# Antibody mutations at the surface of a bacterial carboxypeptidase family protein

A glutamine in a target loop stood out at this site, because the starting antibody met it in three ways: backbone to backbone, against an aromatic ring, and through a hydrogen bond from an asparagine. The target was a bacterial carboxypeptidase family protein, possibly just one domain of it, and the binder was an antibody Fv.

Target sequence: MKMKLVDSNSKKPLANTRMQLQIKGKNSGFLTLTTDPKGEFTLDDKYKNQQMTASVNGMQSQWTTISENATIQIASRQSVMEKMK

Starting design: VH: EVQLVESGPALVKPTQTLTLTCSFSGFSLSTSENGVSWIRQPPGKALEWLALIKYSDDEDYITYSSSLKTRLTISKDTSKSQVVLTMTNMDPVDTATYYCARPNSGFPGGPGSFDLWGRGTLVTVSS VL: QPVLTQPPSASGTPGQRVTISCSGSSSNIRYYFVSWYQQVPGTAPKLLIYGNSNRPSGVPDRFSGSKSATSASLAISGLQSEDEADYYCAAGDVRLEDGTVFGGGTKLTVL

This is the structural model for those sequences.
């Protein structure tokens, strides 16, 4: 399954970004992944319909259902600071 | 047996520069994600974060408390397994126990998590 | 001044459950994992909870952590006299690159 990581404020893809991924449910686990130049990553189909959360530099995303073309939205430090202006 | 030990003067006069050393063993600062942070605690008061130095492939990754940034310098000497904190223009309000601590490498990681602390060293600033 | 707000004190009797709150903001707890520290007087802080709810090896399961929105909570069930200590929360903050902010601390008394 192919999915995306995007900035929750700008909606831009987060390319070449190392993230920690927690998956809960039947096939639970912790993964370390790096997104590609399009901000995309892949997961084994065994995780389909389970829940995942990502973290980048200690910031955590909301829980997201694992499915084809799912998008994880995560805030970046810079985008949150921009929003707080 | 992983350890951090703080060392430095017990007494400093106002306006002097404080130099503290954190000696560590059982881990290396030449490995990704490893680092040392300094935290202080005035007697009977809350913990205050001061600085962090982490391993980086290029240059040392360094961050300071925003309110104390102009007074602080942190550096490492990997060959001696030491991290050094310098704090300029000491004042009686800077009287505190100074701790060095290691960022937690547990999963998930991130700022605010320190899994190993030194026992601390009391620094008194008085004339 | 501490960035995160904790009650200055809390109390309970042996066997009871107590909770300690940690109030932050959209610059810290909303986006960052929360850690908790126990500090017995005269000793260094000890990591009690990290990643909002994870216990390091050797920490009893009667300690639990949770986070909701901009706040976090430490719960201690089956309170014991040895739990009498100061408790601190900590998190990252967007104003600090990999920096840490602490709560003001809570003195827990076991009656």
């Amino acid at each position: 399954m192919k999915m995306k990581l995007v900035d929750s404020n700008s909606k831009k893809p987060l390319a070449n970004t190392r993230m920690q991924l927690q998956i809960k449910g039947k096939n639970s686990g912790f993964l370390t992944l790096t997104t590609d130049p399009k901000g995309e990553f892949t997961l084994d189909d065994k995780y389909k319909n389970q829940q995942m959360t990502a973290s980048v530099n200690g910031m955590q995303s909301q829980w997201t259902t694992i499915s084809e073309n799912a998008t994880i939205q995560i805030a970046s430090r810079q985008s949150v600071m921009e929003k707080m202006k | 047996e992983v350890q951090l030990v703080e060392s430095g003067p017990a007494l400093v006069k106002p306006t002097q520069t404080l130099t503290l050393t954190c000696s560590f063993s059982g881990f290396s600062l030449s490995t990704s994600e490893n680092g040392v942070s300094w935290i202080r605690q005035p007697p009977g008061k809350a913990l205050e974060w001061l600085a962090l130095i982490k391993y980086s492939d290029d240059e040392d990754y360094i961050t300071y408390s925003s309110s104390l940034k102009t007074r602080l310098t942190i550096s490492k000497d990997t060959s001696k397994s030491q991290v050094v904190l310098t704090m300029t223009n000491m004042d009686p309000v800077d009287t505190a126990t100074y701790y060095c601590a290691r960022p937690n490498s547990g999963f998930p990681g991130g700022p605010g998590s320190f899994d190993l602390w030194g026992r601390g060293t009391l620094v008194t600033v008085s004339s | 001044q501490p960035v995160l707000t904790q009650p200055p004190s809390a109390s309970g009797t042996p066997g009871q459950r107590v909770t300690i709150s940690c109030s932050g903001s959209s610059s810290n707890i909303r986006y960052y994992f929360v850690s908790w520290y126990q500090q017995v007087p005269g000793t260094a802080p000890k990591l009690l909870i990290y990643g909002n709810s994870n216990r390091p090896s050797g920490v009893p399961d009667r300690f639990s952590g949770s986070k909701s929105a901009t706040s976090a909570s430490l719960a201690i069930s089956g309170l014991q006299s040895e739990d009498e200590a100061d408790y601190y929360c900590a998190a990252g903050d967007v104003r600090l690159e990999d920096g840490t902010v602490f709560g003001g601390g809570t003195k827990l008394t076991v009656l």

All structures were modelled, and every effect came from comparing predicted interfaces rather than from measurement. Binder residues are labelled HC (heavy chain) or LC (light chain), and unlabelled residues belong to the target. Numbering runs sequentially along each chain rather than by an antibody scheme.

The glutamine was Q60, in a loop with G58 and M59. On one side lay a strand surface including Q20, Q22, F30, T53 and S55, and on the other a helical patch bearing R77, V80, M81 and M84. Each variant was made from the current lead, initially the starting design, and compared with it.

## LC Y31A

According to the model, LC Y31A likely diminished binding. This CDR-L1 tyrosine had rested against M59, A75 and V80. Alanine kept the backbone hydrogen bond with Q60 but lost those nonpolar contacts, suggesting that the patch needed a larger side chain to cover it.

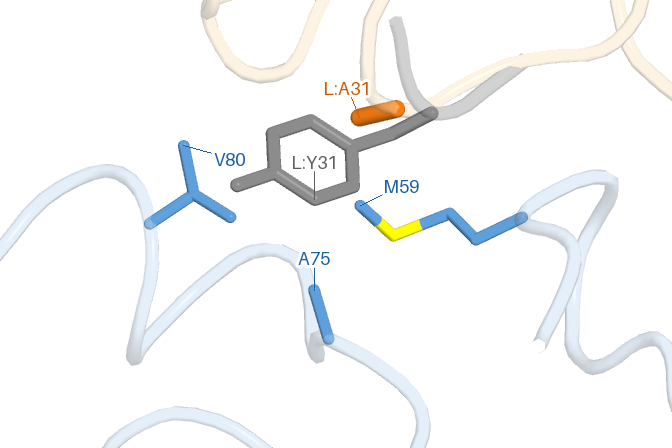
LC Y31A near M59, A75 and V80, with the old side chain in gray, the new one in orange and target residues in blue. Throughout, dashed lines are the polar contacts of just the one model drawn; the text goes by what most predictions agree on, which may be fewer bonds.

## HC G106E and LC Y31R

With HC G106E and LC Y31R, predicted binding went down sharply. Arginine still reached M59 and V80 and kept the Q60 backbone bond, but it lost A75 and brought a charge to a hydrophobic patch. HC position 106, in CDR-H3, made no stable contact as either residue. Either mutation could have been responsible.

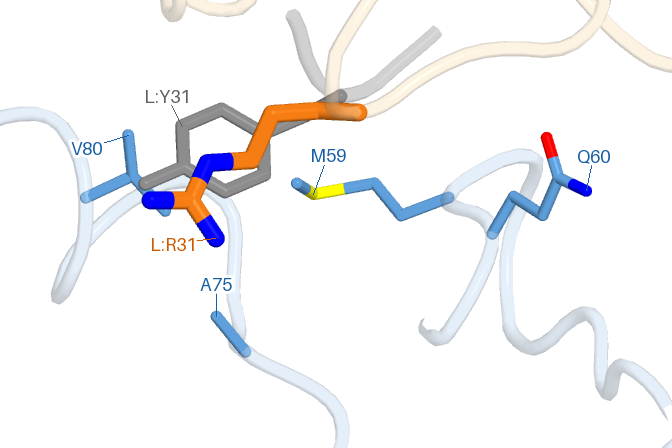
LC Y31R with M59, Q60, A75 and V80.

## LC F33Y and LC N52K

The variant carrying LC F33Y and LC N52K was predicted to bind far more loosely. LC F33, in CDR-L1, had lain against S55 and Q60, while LC N52, in CDR-L2, had hydrogen-bonded to Q60. The model could not place this variant reliably, so its contacts offered no explanation.

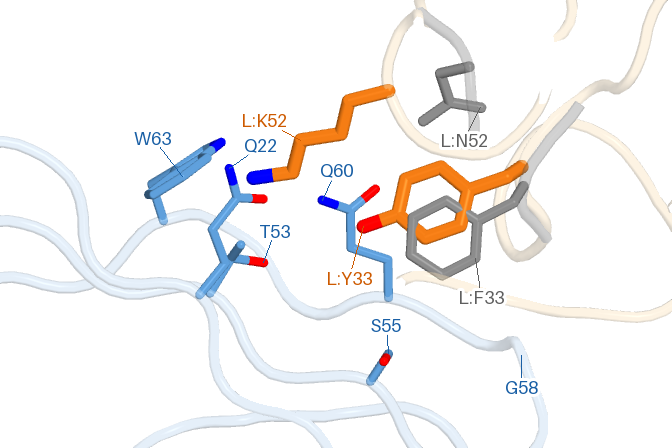
LC F33Y and LC N52K laid onto the earlier design's pose, near S55, G58 and Q60.

## LC R95D

LC R95D was evaluated next, and the prediction was unfavorable. The CDR-L3 arginine had only grazed R77 and M84. Aspartate might have been expected to pair with R77, but it formed no salt bridge, and neighboring LC V94 lost its packing against R77. That loss may explain the decline.

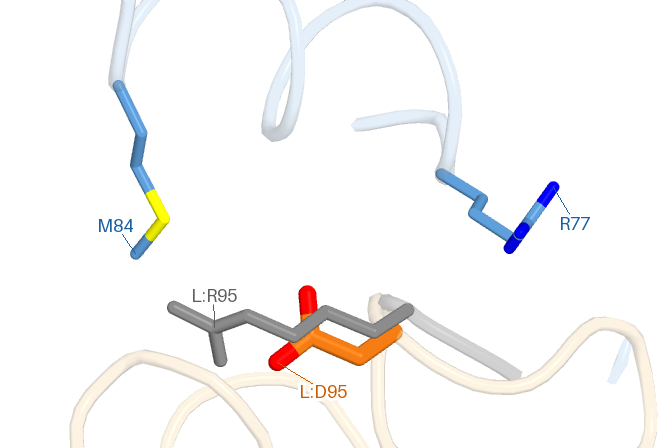
LC R95D beside R77 and M84.

## LC S27Y

LC S27Y seemed to do little to predicted binding. Serine and tyrosine at this CDR-L1 position both leaned on M84, and the larger ring found no new partner. The starting design remained the current lead.

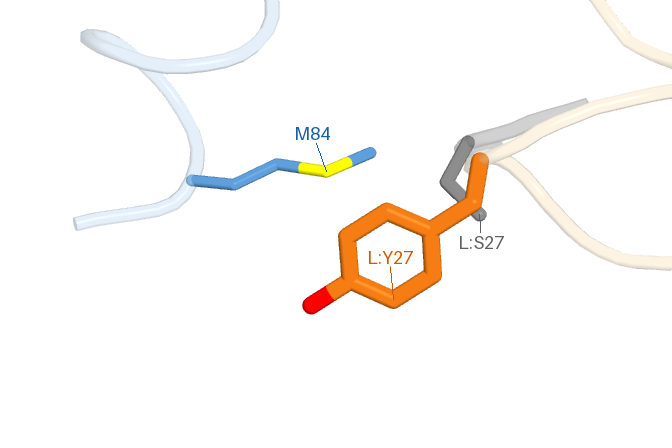
LC S27Y next to M84.

## LC F33W

Compared with the current lead, LC F33W produced much tighter predicted binding. Tryptophan kept the contacts with S55 and Q60, extended to T53 and added a hydrogen bond to S55. Its broader ring and indole NH probably suited this polar surface, offering both coverage and a donor that phenylalanine lacks. This variant became the current lead.

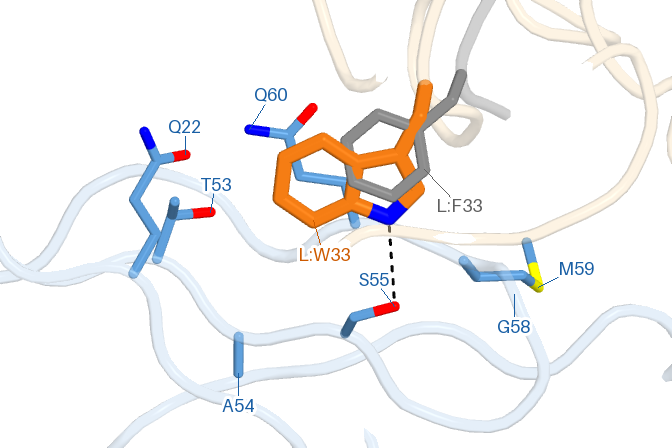
LC F33W among T53, S55, Q60 and their neighbors.

## LC S53L

The model indicated that LC S53L likely weakened binding a great deal. The CDR-L2 serine had only brushed Q22, and leucine held no consistent target contact. So small a contact change did not account for the size of the drop.

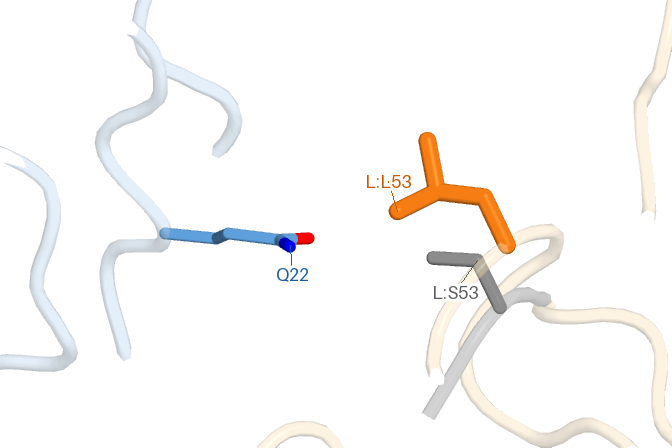
LC S53L near Q22.

## LC W33S and LC N54A

Under LC W33S and LC N54A, modelled binding fell steeply. Serine gave up the tryptophan's contacts with T53, S55 and Q60 and merely skimmed G58. A hydrogen bond from framework residue LC K67 to Q60 also vanished. LC N54, in CDR-L2, had only lightly touched Q22 and F30, so the missing ring was the likelier cause, although it was not tested alone.

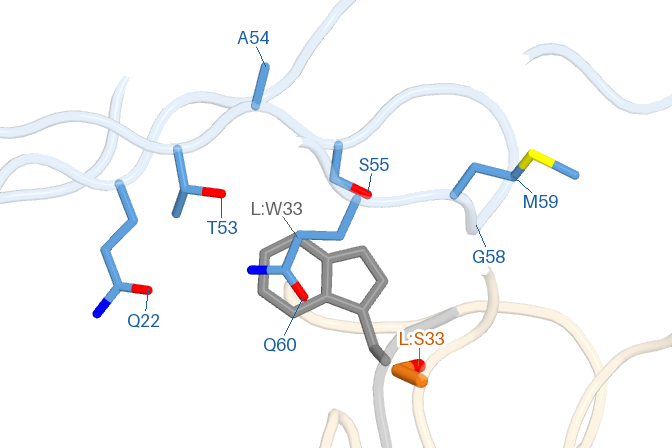
LC W33S with T53, S55, G58 and Q60.

## HC S105A and LC W33F

With HC S105A and LC W33F, the binder was expected to hold the target much more loosely. HC position 105, in CDR-H3, had no lasting contact before or after. Restoring phenylalanine removed the T53 contact and the S55 hydrogen bond, and the bond from LC K67 to Q60 was lost too. This mirrored the earlier gain from LC F33W alone.

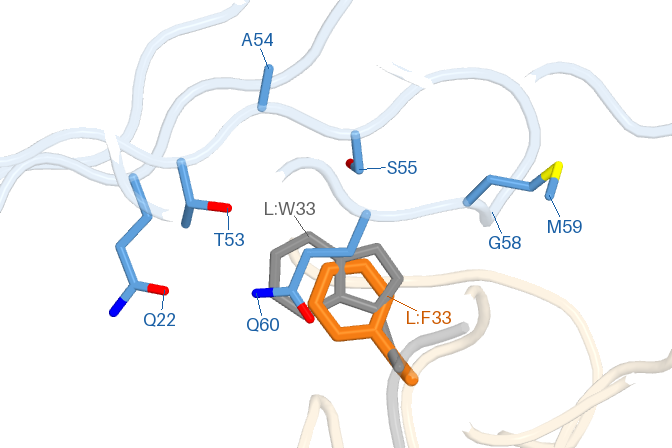
LC W33F against T53, S55 and Q60.

## HC G109T and LC Y32N

For HC G109T with LC Y32N, the computed call was strongly unfavorable. In CDR-H3, threonine only grazed Q20, S55 and G58, as glycine had in the current lead. In CDR-L1, asparagine replaced a ring that had covered G58 and M59, leaving faint contacts. Glycine exposes backbone on which a flat ring can lie, so losing that fit plausibly contributed.

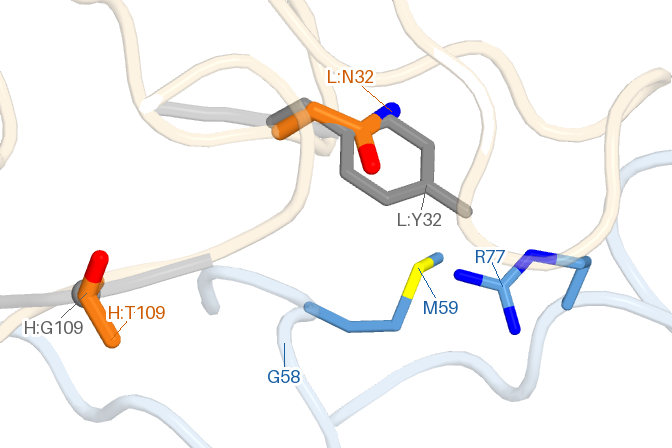
LC Y32N and HC G109T, with G58, M59 and R77.

## HC G109I and LC L96Y

Together, HC G109I and LC L96Y seemed to help predicted binding. Isoleucine settled against Q20, presumably using its nonpolar bulk, and made a backbone hydrogen bond to it. HC G106 also gained a backbone bond to Q20, HC F107 reached S55, and HC E33 in CDR-H1 formed a salt bridge with R18.

LC position 96, in CDR-L3, stayed in marginal contact with R77. The contacts pointed toward the HC mutation, but neither was isolated. Both were carried forward in the new current lead.

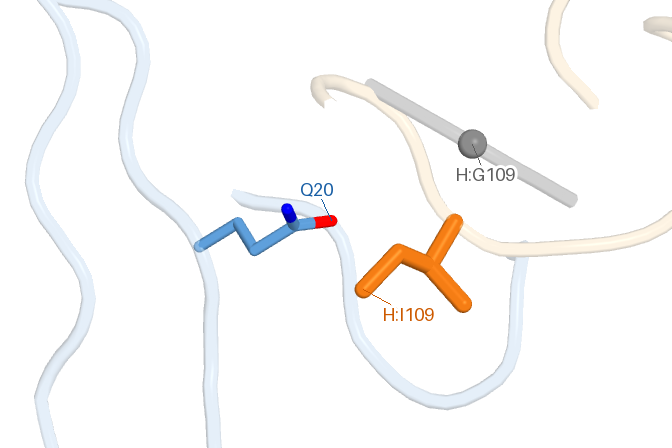
HC G109I beside Q20.

## HC G106A and LC Y31W

Relative to the current lead, HC G106A with LC Y31W gave looser modelled binding. Tryptophan preserved the tyrosine's contacts with M59, A75, V80 and Q60. Alanine lost the backbone bond to Q20, perhaps because that geometry relied on glycine's flexibility, though a cost from the larger ring could not be excluded.

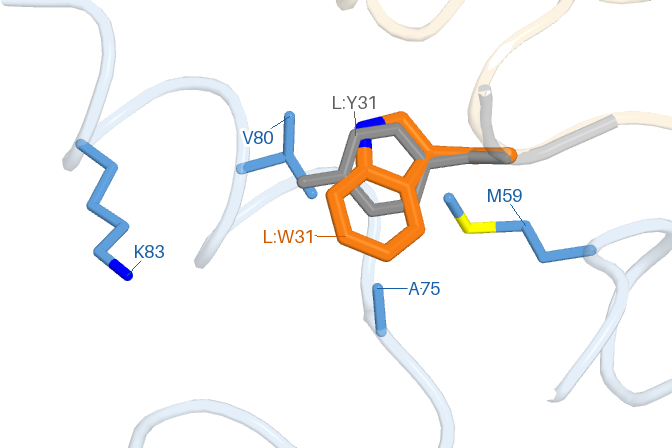
LC Y31W over M59, A75 and V80.

## LC Y32T and LC N54Y

By the model's account, LC Y32T with LC N54Y likely reduced binding. The new tyrosine turned a glancing contact with Q22 into packing and a hydrogen bond. Threonine, however, scarcely reached G58 and M59, and LC W33 lost T53. The losses around CDR-L1 apparently outweighed any gain at Q22.

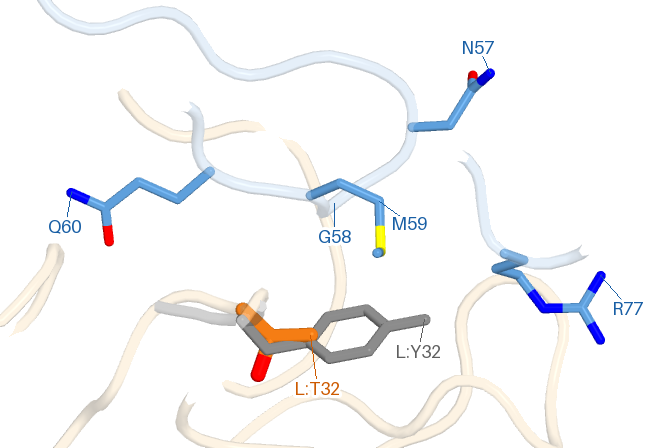
LC Y32T near G58, M59 and Q60.

## LC W33I

Predicted binding dropped greatly with LC W33I. Isoleucine contacted G58 and Q60 and made a backbone bond with G58, but abandoned T53 and S55. The bonds from HC G106 to Q20 and LC K67 to Q60 also disappeared. A branched hydrophobic side chain evidently could not replace the indole's reach and donor.

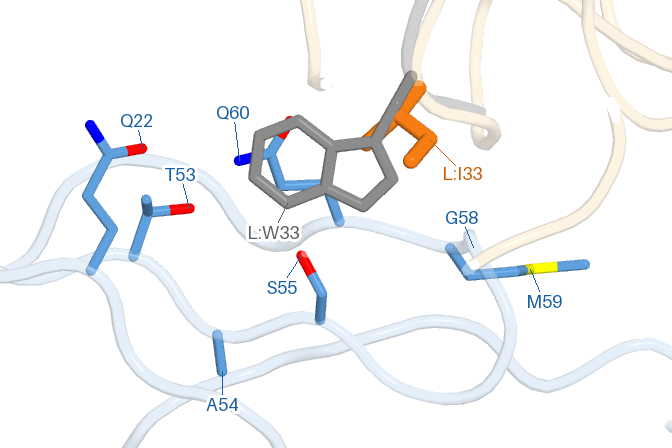
LC W33I with T53, S55, G58 and Q60.

## HC I109T and LC Y31T

The HC I109T and LC Y31T variant was modelled as a far looser binder. HC T109 lost Q20 altogether, while the HC G106 bond to Q20 and the HC E33 salt bridge to R18 also went. LC T31 kept M59 and the Q60 backbone bond but fell short of A75 and V80. Both chains lost contacts, so neither mutation could be singled out.

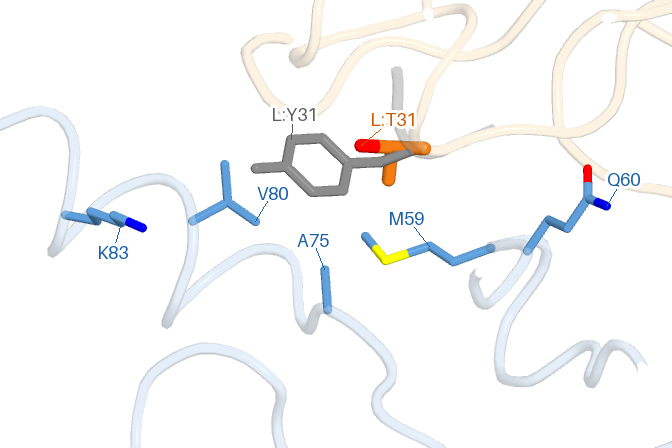
LC Y31T near M59, Q60, A75 and V80.

## HC F107L and LC Y31F

HC F107L with LC Y31F received a neutral prediction. Phenylalanine reproduced the contacts of LC Y31, suggesting that the hydroxyl was dispensable. In CDR-H3, leucine kept Q20 and F30 but lost Q22 and S55, while HC P108 gained F30. The R18 salt bridge and the HC G106 bond to Q20 disappeared without a clear net cost, so neither appeared essential. The current lead was retained.

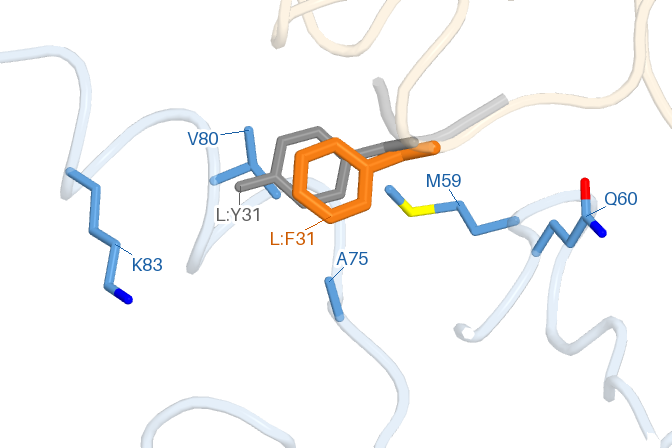
LC Y31F with M59, Q60, A75 and V80.

## HC G106F and HC F107L

HC G106F combined with HC F107L seemed to hurt predicted binding. Leucine again kept only Q20 and F30, and the new phenylalanine lost glycine's bond to Q20 without finding a stable partner. HC I109 also lost its packing against Q20, and LC W33 lost T53 and its S55 hydrogen bond. Because the leucine had been tolerated in the preceding pair, HC G106F was the likelier cause, possibly by reshaping the loop.

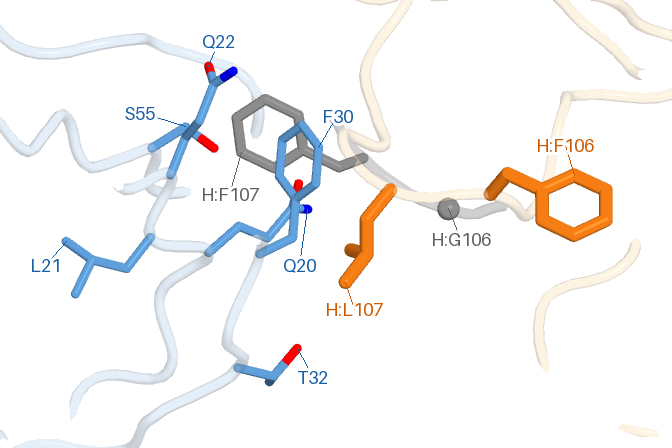
HC F107L and HC G106F near Q20, Q22, F30 and S55.

## The final design

The best design carried LC F33W, HC G109I and LC L96Y. It was predicted to bind far better than the starting design, with a confidently modelled interface.

Final design: VH: EVQLVESGPALVKPTQTLTLTCSFSGFSLSTSENGVSWIRQPPGKALEWLALIKYSDDEDYITYSSSLKTRLTISKDTSKSQVVLTMTNMDPVDTATYYCARPNSGFPIGPGSFDLWGRGTLVTVSS VL: QPVLTQPPSASGTPGQRVTISCSGSSSNIRYYWVSWYQQVPGTAPKLLIYGNSNRPSGVPDRFSGSKSATSASLAISGLQSEDEADYYCAAGDVRYEDGTVFGGGTKLTVL

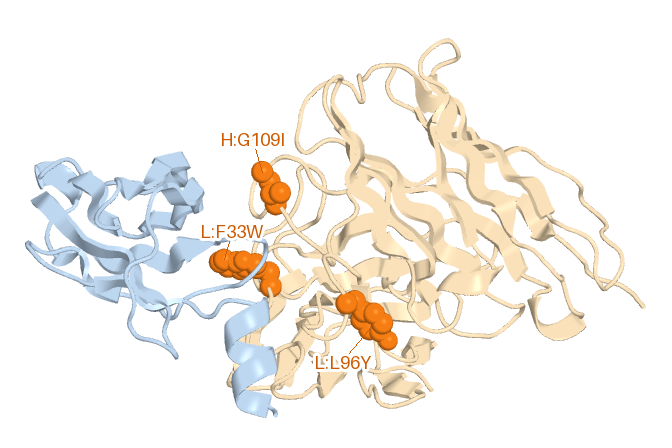
The whole final complex, with the target in pale blue, the binder in pale orange and side chains that differ from the start as orange spheres.

## What the predictions favored

The predictions favored three consecutive aromatic residues in CDR-L1. The clearest preference was LC W33, spanning T53, S55 and Q60 and hydrogen-bonding to S55. LC Y32 covered G58 and M59, and LC position 31 suited tyrosine, or probably phenylalanine, over M59, A75 and V80. Around them, LC N52 and LC K67 supplied hydrogen bonds to Q60, and LC V94 met the helix at R77, V80 and M81.

In CDR-H3, the favored arrangement gathered around Q20: glycine at HC 106, a hydrophobic residue at HC 107 that also reached F30, and isoleucine at HC 109, although its benefit was seen only alongside LC L96Y.

The predictions argued against shrinking the CDR-L1 rings and against LC S53L and LC R95D, despite those two positions' faint contacts. Replacing HC G106, putting threonine at HC 109, adding charge at LC 31, and combining LC F33Y with LC N52K were also disfavored, though only on evidence from paired mutations.